# Design review: a minibinder against corrinoid adenosyltransferase

The starting design was a 64-residue minibinder with two helices lying against a helix and adjoining loop of a corrinoid adenosyltransferase from the Terrabacteria group. The structures and binding effects described here, however plausible, were computed rather than measured.

Target sequence: MKIYTKKGDHGQTSLLNERVSKTDLRIEINGQIDELLVELAMFIEAIKEKGEDNIYLQLKAIYRDLFKLMSIIADKQKVLNLSINDTDITKLEQTIDSLSAHLPPLNSFIYYMGTKEAMVCQKIRAKVRGVERLMVHLFETDELDERILMYLNRLSDYFYTLGRYLNVLSGYEEEKLIL

Starting binder: GRERLREFLRRLLDEFEEPLVKEFKKRYEELAEKGDPVEVYRFIKLANKFYRAIKKLKRWIDEQ

Structure prediction before any mutation:
């Protein structure tokens, strides 16, 4: 008899998650955003040390946007009237386009290996996508501005693009992932 | 009697709500500028609890 097997784990995990979900999805989302901010802060310092001033300024603006997002999620009663605006998304899109102008076209998957900073970009991108998935669940039960999801989607695109850009700057050749 | 008290209490809450929300926004901006997520989070929780209490009291008054 296997007492510690799949059924037990799923059942016990489900009960714990149910209690957390009723109260704590916003707490879980903000915990993940806080972790993302810590990782982003470390990355910002690395970019500053490399002298990439335009990227440094871009990343600080994203940090402020994510901090605002954390505040929006915490403000369940909407007392503060905080929002992600169209201009926040448009600025991010313009930045993506500017970086993309320096990149060769890409029609396939690539390996995530690259320079240290480029790989950190892909790590941050993955964390953003994790936050986005949790946010989608929050939208199922709460009325929130859909621009939040638009921003997060664009932000993962930004970090993908930035990682590629940092590889190009360093002369690192992207390696295509052939399946 | 009871109707006049109800109207007075409701007017009092309505008159305090808008300035209170403005003060909450001002304090949020000050704390956010310092960049301490723990303090900002604590403030937002406090502001939300207070605002919820106001809404519950208004609802109770309206139901009397």
């Amino acid at each position: 008899m296997k007492i510690y097997t799949k059924k037990g784990d799923h059942g016990q995990t489900s009960l714990l998650n149910e209690r957390v979900s009723k109260t704590d999805l916003r707490i879980e989302i903000n915990g993940q955003i806080d972790e993302l901010l810590v990782e982003l802060a470390m990355f910002i310092e690395a970019i500053k040390e490399k002298g990439e001033d335009n990227i440094y300024l871009q990343l600080k603006a994203i940090y402020r946007d994510l901090f605002k997002l954390m505040s929006i999620i915490a403000d369940k009663q909407k007392v503060l009237n905080l929002s992600i605006n169209d201009t926040d998304i448009t600025k991010l899109e313009q930045t993506i386009d500017s970086l993309s102008a320096h990149l060769p076209p890409l029609n396939s998957f690539i390996y995530y290996m690259g320079t240290k900073e480029a790989m950190v970009c892909q790590k941050i991108r993955a964390k953003v996508r994790g936050v986005e998935r949790l946010m989608v669940h929050l939208f199922e039960t709460d009325e929130l501005d859909e621009r939040i999801l638009m921003y997060l989607n664009r932000l993962s695109d930004y970090f993908y693009t930035l990682g590629r850009y940092l590889n190009v700057l360093s002369g690192y050749e992207e390696e295509k992932l052939i399946l | 009697g009871r109707e006049r008290l109800r109207e007075f209490l409701r007017r009092l809450l309505d008159e305090f709500e808008e300035p209170l929300v403005k003060e909450f926004k001002k304090r949020y901006e000050e704390l956010a500028e310092k960049g301490d997520p723990v303090e900002v989070y604590r403030f937002i929780k406090l502001a939300n609890k207070f605002y919820r209490a106001i809404k519950k009291l208004k609802r109770w008054i309206d139901e009397q």

Along the target helix, binder P37 and V40 met F67, Y41 and I44 met A74, and Y28 hydrogen-bonded to S71. On the target loop, binder V21, F24 and Y51 gathered around V79, while N48 and K55 supplied hydrogen bonds. Each candidate was compared with the reference, the best design up to that point.

## The target loop and nearby S71

The first candidate carried K25R, and the predicted verdict was an improved binder. Binder K25 had rested against target L80, whereas arginine hydrogen-bonded to the backbone of L80 and N81 and touched L82. Its branched head probably suited the loop's exposed carbonyls. This candidate became the reference.

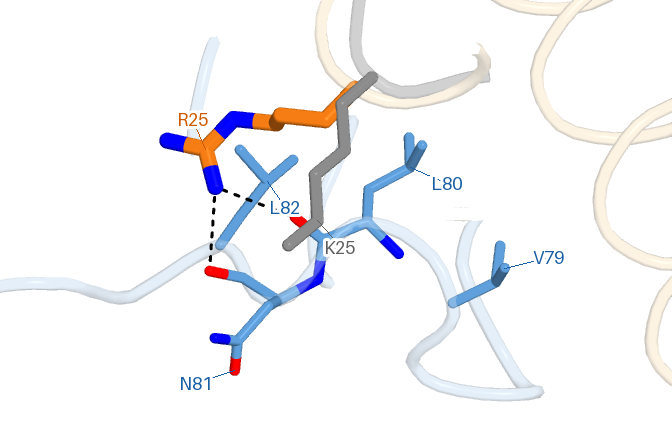
Binder swap K25R, with the old side chain gray, the new one orange, and target V79, L80, N81 and L82 blue. The close-ups each come from a single predicted structure, whose polar contacts are dashed; some don't hold up in repeat predictions, and the text doesn't count them.

Y28M/A32M/N48H was computed to be a probable large impairment and was dropped. The binder could not be placed reliably, leaving its new contacts unknown. Binder Y28 had hydrogen-bonded to target S71, and N48 to D75 and the backbone of K76 and Q77, while A32 had only grazed F67. Disrupting those bonds was a plausible cause, though no swap was isolated.

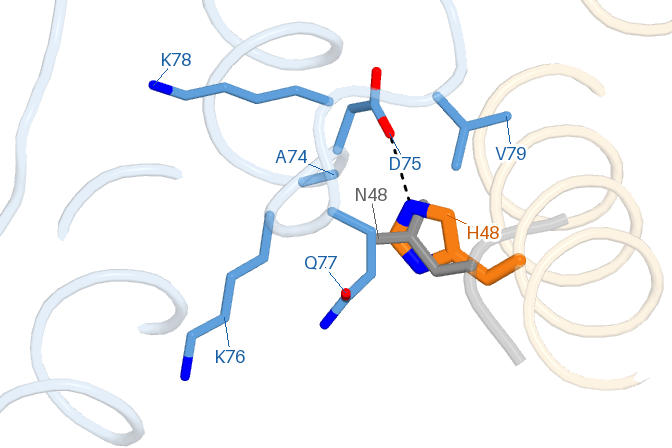
Binder swap N48H beside target residues A74 through V79.

## The target helix around F67, M70 and S71

It seemed from the prediction that V21L/G35L/Y41L bound more strongly than the reference. Binder L21 kept the contact with target V79, L35 reached F67 where glycine had made no lasting contact, and residue 41 shifted from A74 to M70. Binder R25 also moved its backbone bond to target V79. Better hydrophobic coverage of the helix may have helped, and all three swaps were carried forward.

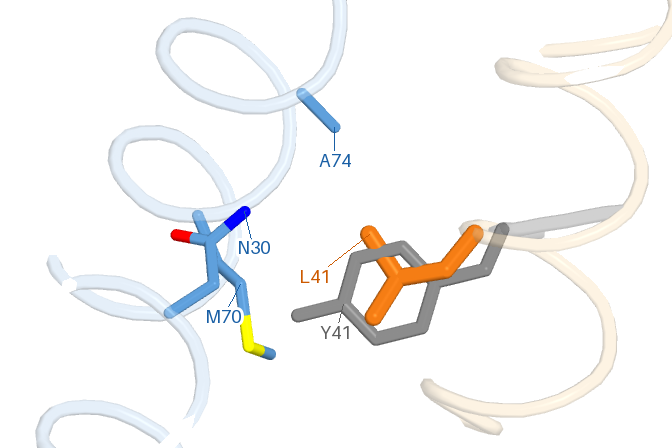
Binder swap Y41L with target N30, M70 and A74.

With L21Q/Y28N/Y51L/R52K, predicted affinity was far lower than that of the reference, which stayed in place. No dependable binding arrangement emerged. Previously, binder L21 and Y51 had flanked target V79, R52 had leaned on Q77, and Y28 had covered S71, L80 and L82. Putting polar amides against hydrophobic loop residues may have been costly, but the swaps could not be judged separately.

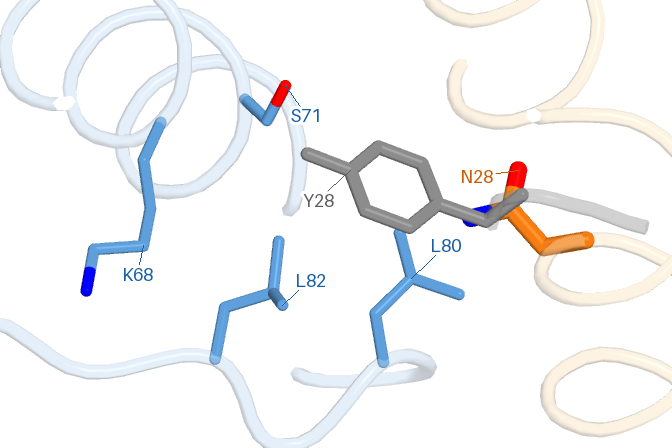
Binder swap Y28N with target K68, S71, L80 and L82.

The model indicated that L41V weakened the interface, so leucine was retained. Valine still touched target M70 and added A74. Elsewhere, binder A32 gained target F67, binder P37 gained target L37, and R25 moved its bond to the target L80 backbone while losing its packing on the loop. The contacts gave no simple explanation, although leucine may have fitted M70 better than the shorter, beta-branched valine.

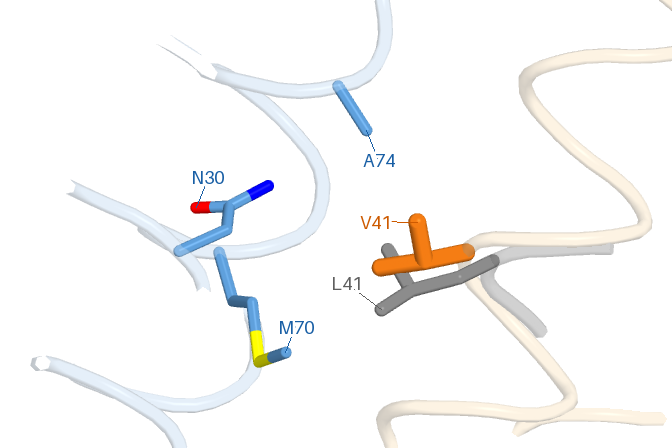
Binder swap L41V with target N30, M70 and A74.

For P37I, the predicted verdict was a roughly equivalent binder. Isoleucine kept proline's contact with target F67 and extended to M70. That extra hydrophobic contact brought no evident benefit, and the swap was not adopted.

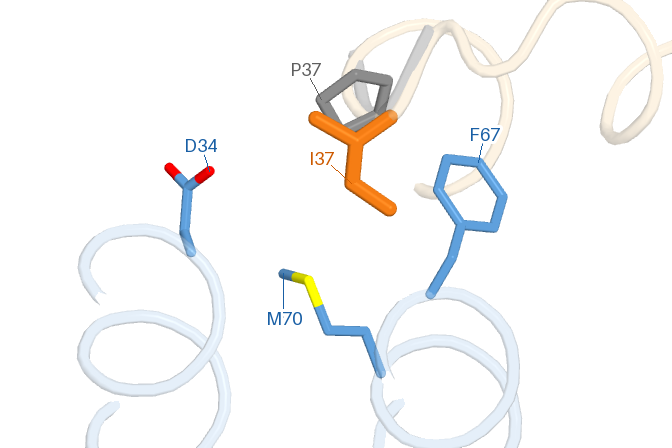
Binder swap P37I near target D34, F67 and M70, with the old binder laid onto the new pose.

F8Y/P37I/K58A was modelled as a probable wash, leaving the reference unchanged. Binder positions 8 and 58 had no consistent target contact before or after. I37 again added target M70, and binder R25 returned to bonding with the backbone of L80 and N81. The result matched that of P37I alone.

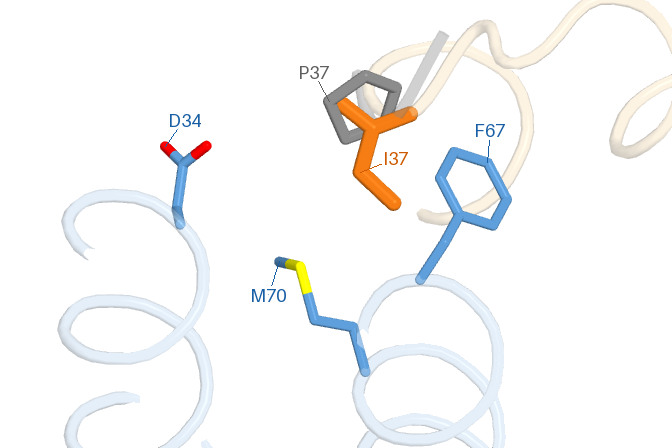
Binder swap P37I with target D34, F67 and M70.

## Side chains facing S71, V79 and L80

The R25K/Y28F/V40L/R52I candidate appeared, in the prediction, to bind far less strongly than the reference and was set aside. Binder F28 preserved the ring's packing but lacked the hydroxyl that had bonded to target S71. K25 bonded to the target L80 backbone without arginine's packing. Binder L40 and I52 kept their predecessors' partners, while L35 lost target F67. The missing S71 bond was one plausible contributor among several.

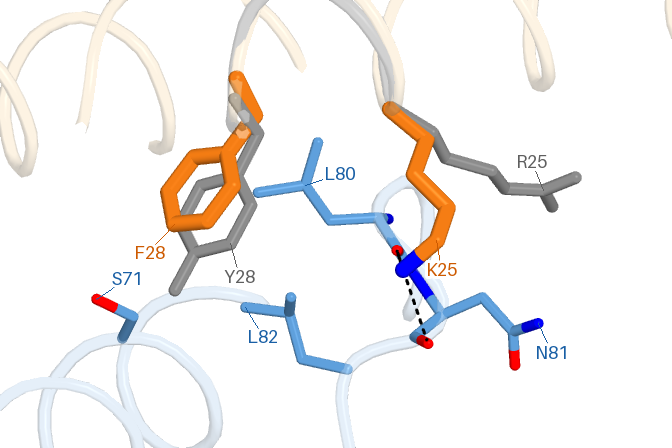
Binder swaps Y28F and R25K near target S71, L80, N81 and L82, with the old binder laid onto the new pose.

With Y28L alone, computed affinity was far lower, and tyrosine stayed. The model found no convincing placement for this binder. Leucine could neither bond to target S71 nor offer a broad ring to L80 and L82, suggesting that hydrophobicity alone was insufficient at binder position 28.

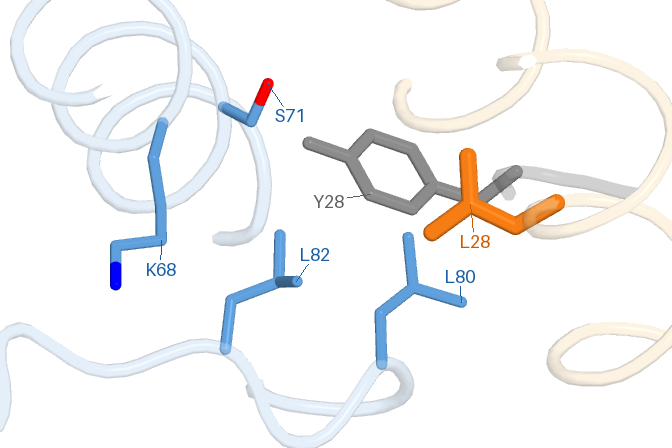
Binder swap Y28L with target K68, S71, L80 and L82.

According to the model, F24Y weakened the interface, so it was not kept. Both rings lay against target V79, and the contacts did not explain the difference. The added hydroxyl may have been unwelcome in nonpolar surroundings.

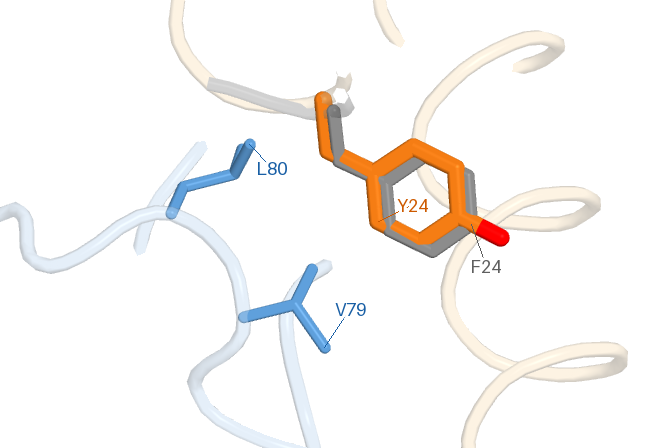
Binder swap F24Y with target V79 and L80.

The predicted verdict on L21M/P37M/I44T was a greatly impaired binder, and the reference stood. Binder M21 still met target V79, and M37 spanned F67 and M70. T44 kept target A74, D75 and L80 but lost S71, while binder F24 came away from V79. A smaller, more polar residue at central position 44 was a reasonable suspect, though it was not tested alone.

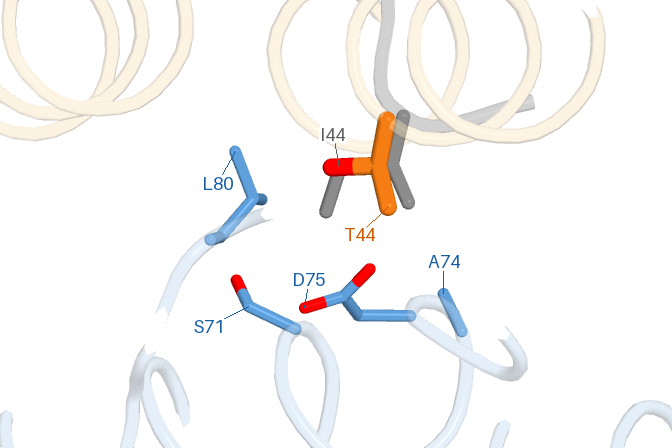
Binder swap I44T with target S71, A74, D75 and L80.

## The binder's connecting loop and second helix

L35I/L41Y/K55L was computed as a probable severe impairment and was discarded. Binder I35 lost leucine's hold on target F67, Y41 went back from M70 to A74, and L55 merely brushed Q77 where lysine had hydrogen-bonded. Losses on both the target helix and its loop may have added up.

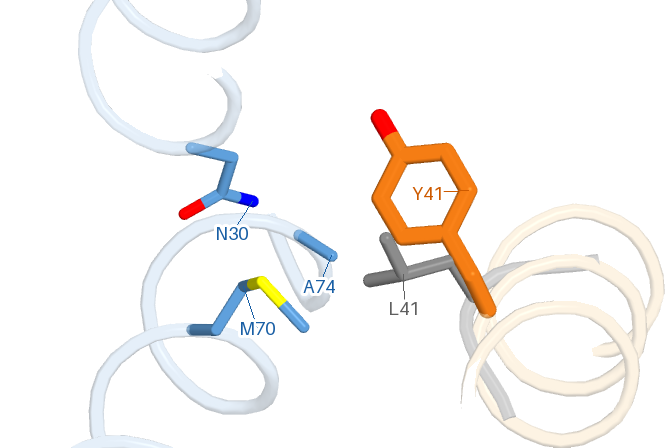
Binder swap L41Y with target N30, M70 and A74.

It seemed from the model that D36E/P37D/L41M/A47L bound far less strongly than the reference, which was retained. Binder M41 spread across target F67, M70 and S71, and L47 reached V79 and L80. However, E36 made no stable contact, binder F24 lost target V79, and L35 lost F67. D37 also set a negative charge against the target F67 ring. That mismatch, or crowding by the larger side chains, may have outweighed the new contacts.

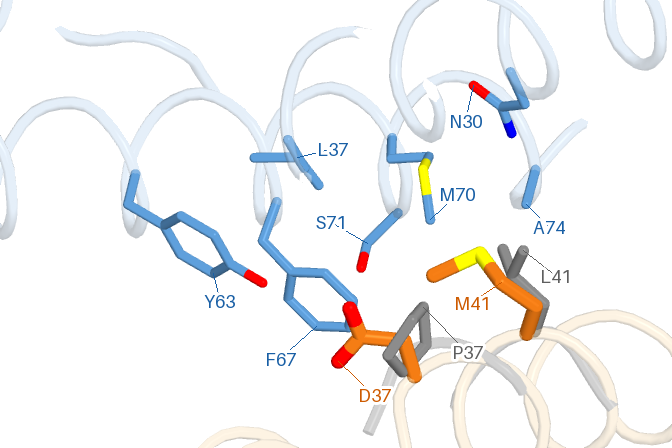
Binder swaps L41M and P37D with target residues including L37, Y63, F67, M70 and S71.

For F16I/P37V/L46E/F50Q, predicted affinity was higher than that of the reference, and all four swaps were kept. Binder V37 added target M70 to the F67 contact, and L35 gained target Y63. Binder positions 16, 46 and 50 had no persistent target contact in either form. Because P37I had reached M70 without benefit, that contact alone was an unlikely explanation. The Y63 contact or changes within the binder itself may have contributed.

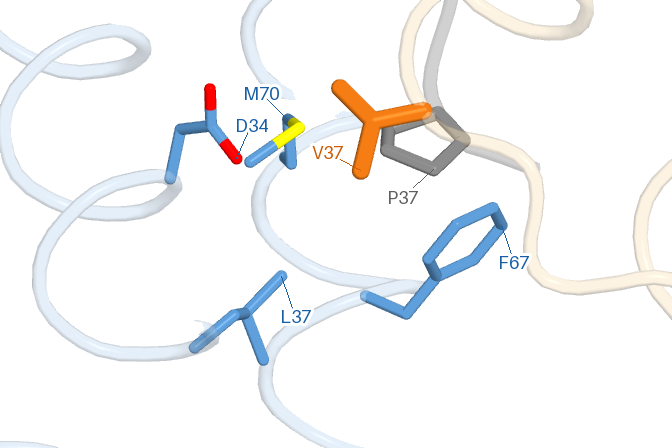
Binder swap P37V with target D34, L37, F67 and M70.

The model had V40F weakening the interface sharply, so valine remained. Phenylalanine kept target F67 and added S71, but binder L35 lost target Y63 and V37 lost M70. The bulky ring probably pushed its neighbours away from the target helix.

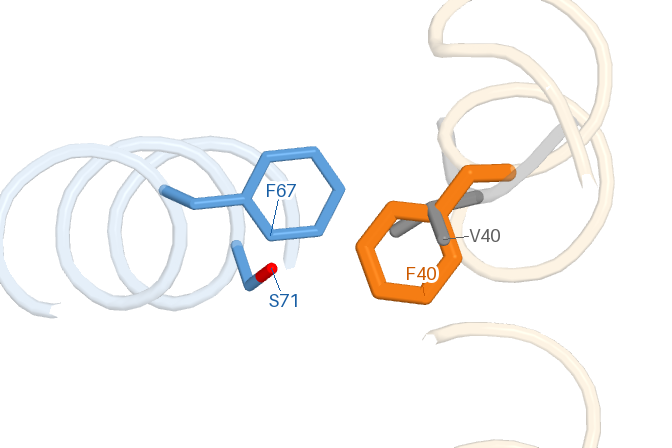
Binder swap V40F with target F67 and S71.

## The interface as a whole

The best design was the F16I/P37V/L46E/F50Q candidate, which also inherited K25R and V21L/G35L/Y41L. It was predicted to bind far better than the start. Its confidently modelled interface also included target R64, which formed a salt bridge with binder E33 and touched L35.

Final binder: GRERLREFLRRLLDEIEEPLLKEFRKRYEELAEKLDVVEVLRFIKEANKQYRAIKKLKRWIDEQ

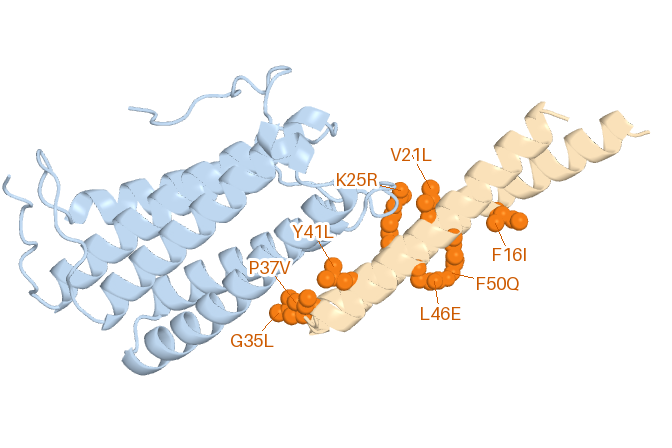
The final complex, with the target pale blue, the binder pale orange, and side chains that differ from the start as orange spheres.

At the centre, the predictions favored tyrosine at binder position 28, bonding to target S71 and covering L80 and L82, with isoleucine alongside at 44. On the target loop, they favored binder L21, F24 and Y51 around V79, and arginine at 25 to reach the backbone. Polar N48 and K55, together with R52, served target D75 through Q77. On the helix around target F67 and M70, the preferred set was aliphatic: leucine at binder 35 and 41, and valine at 37 and 40.

Single swaps supported the choices at 24, 25, 28, 40 and 41, while the others rested on combined swaps and modelled contacts. The predictions argued against removing the tyrosine at 28, adding a hydroxyl at 24, placing a large ring at 40 or shortening 41 to valine. They also cautioned against gaining new contacts at the expense of those that neighbouring side chains already made.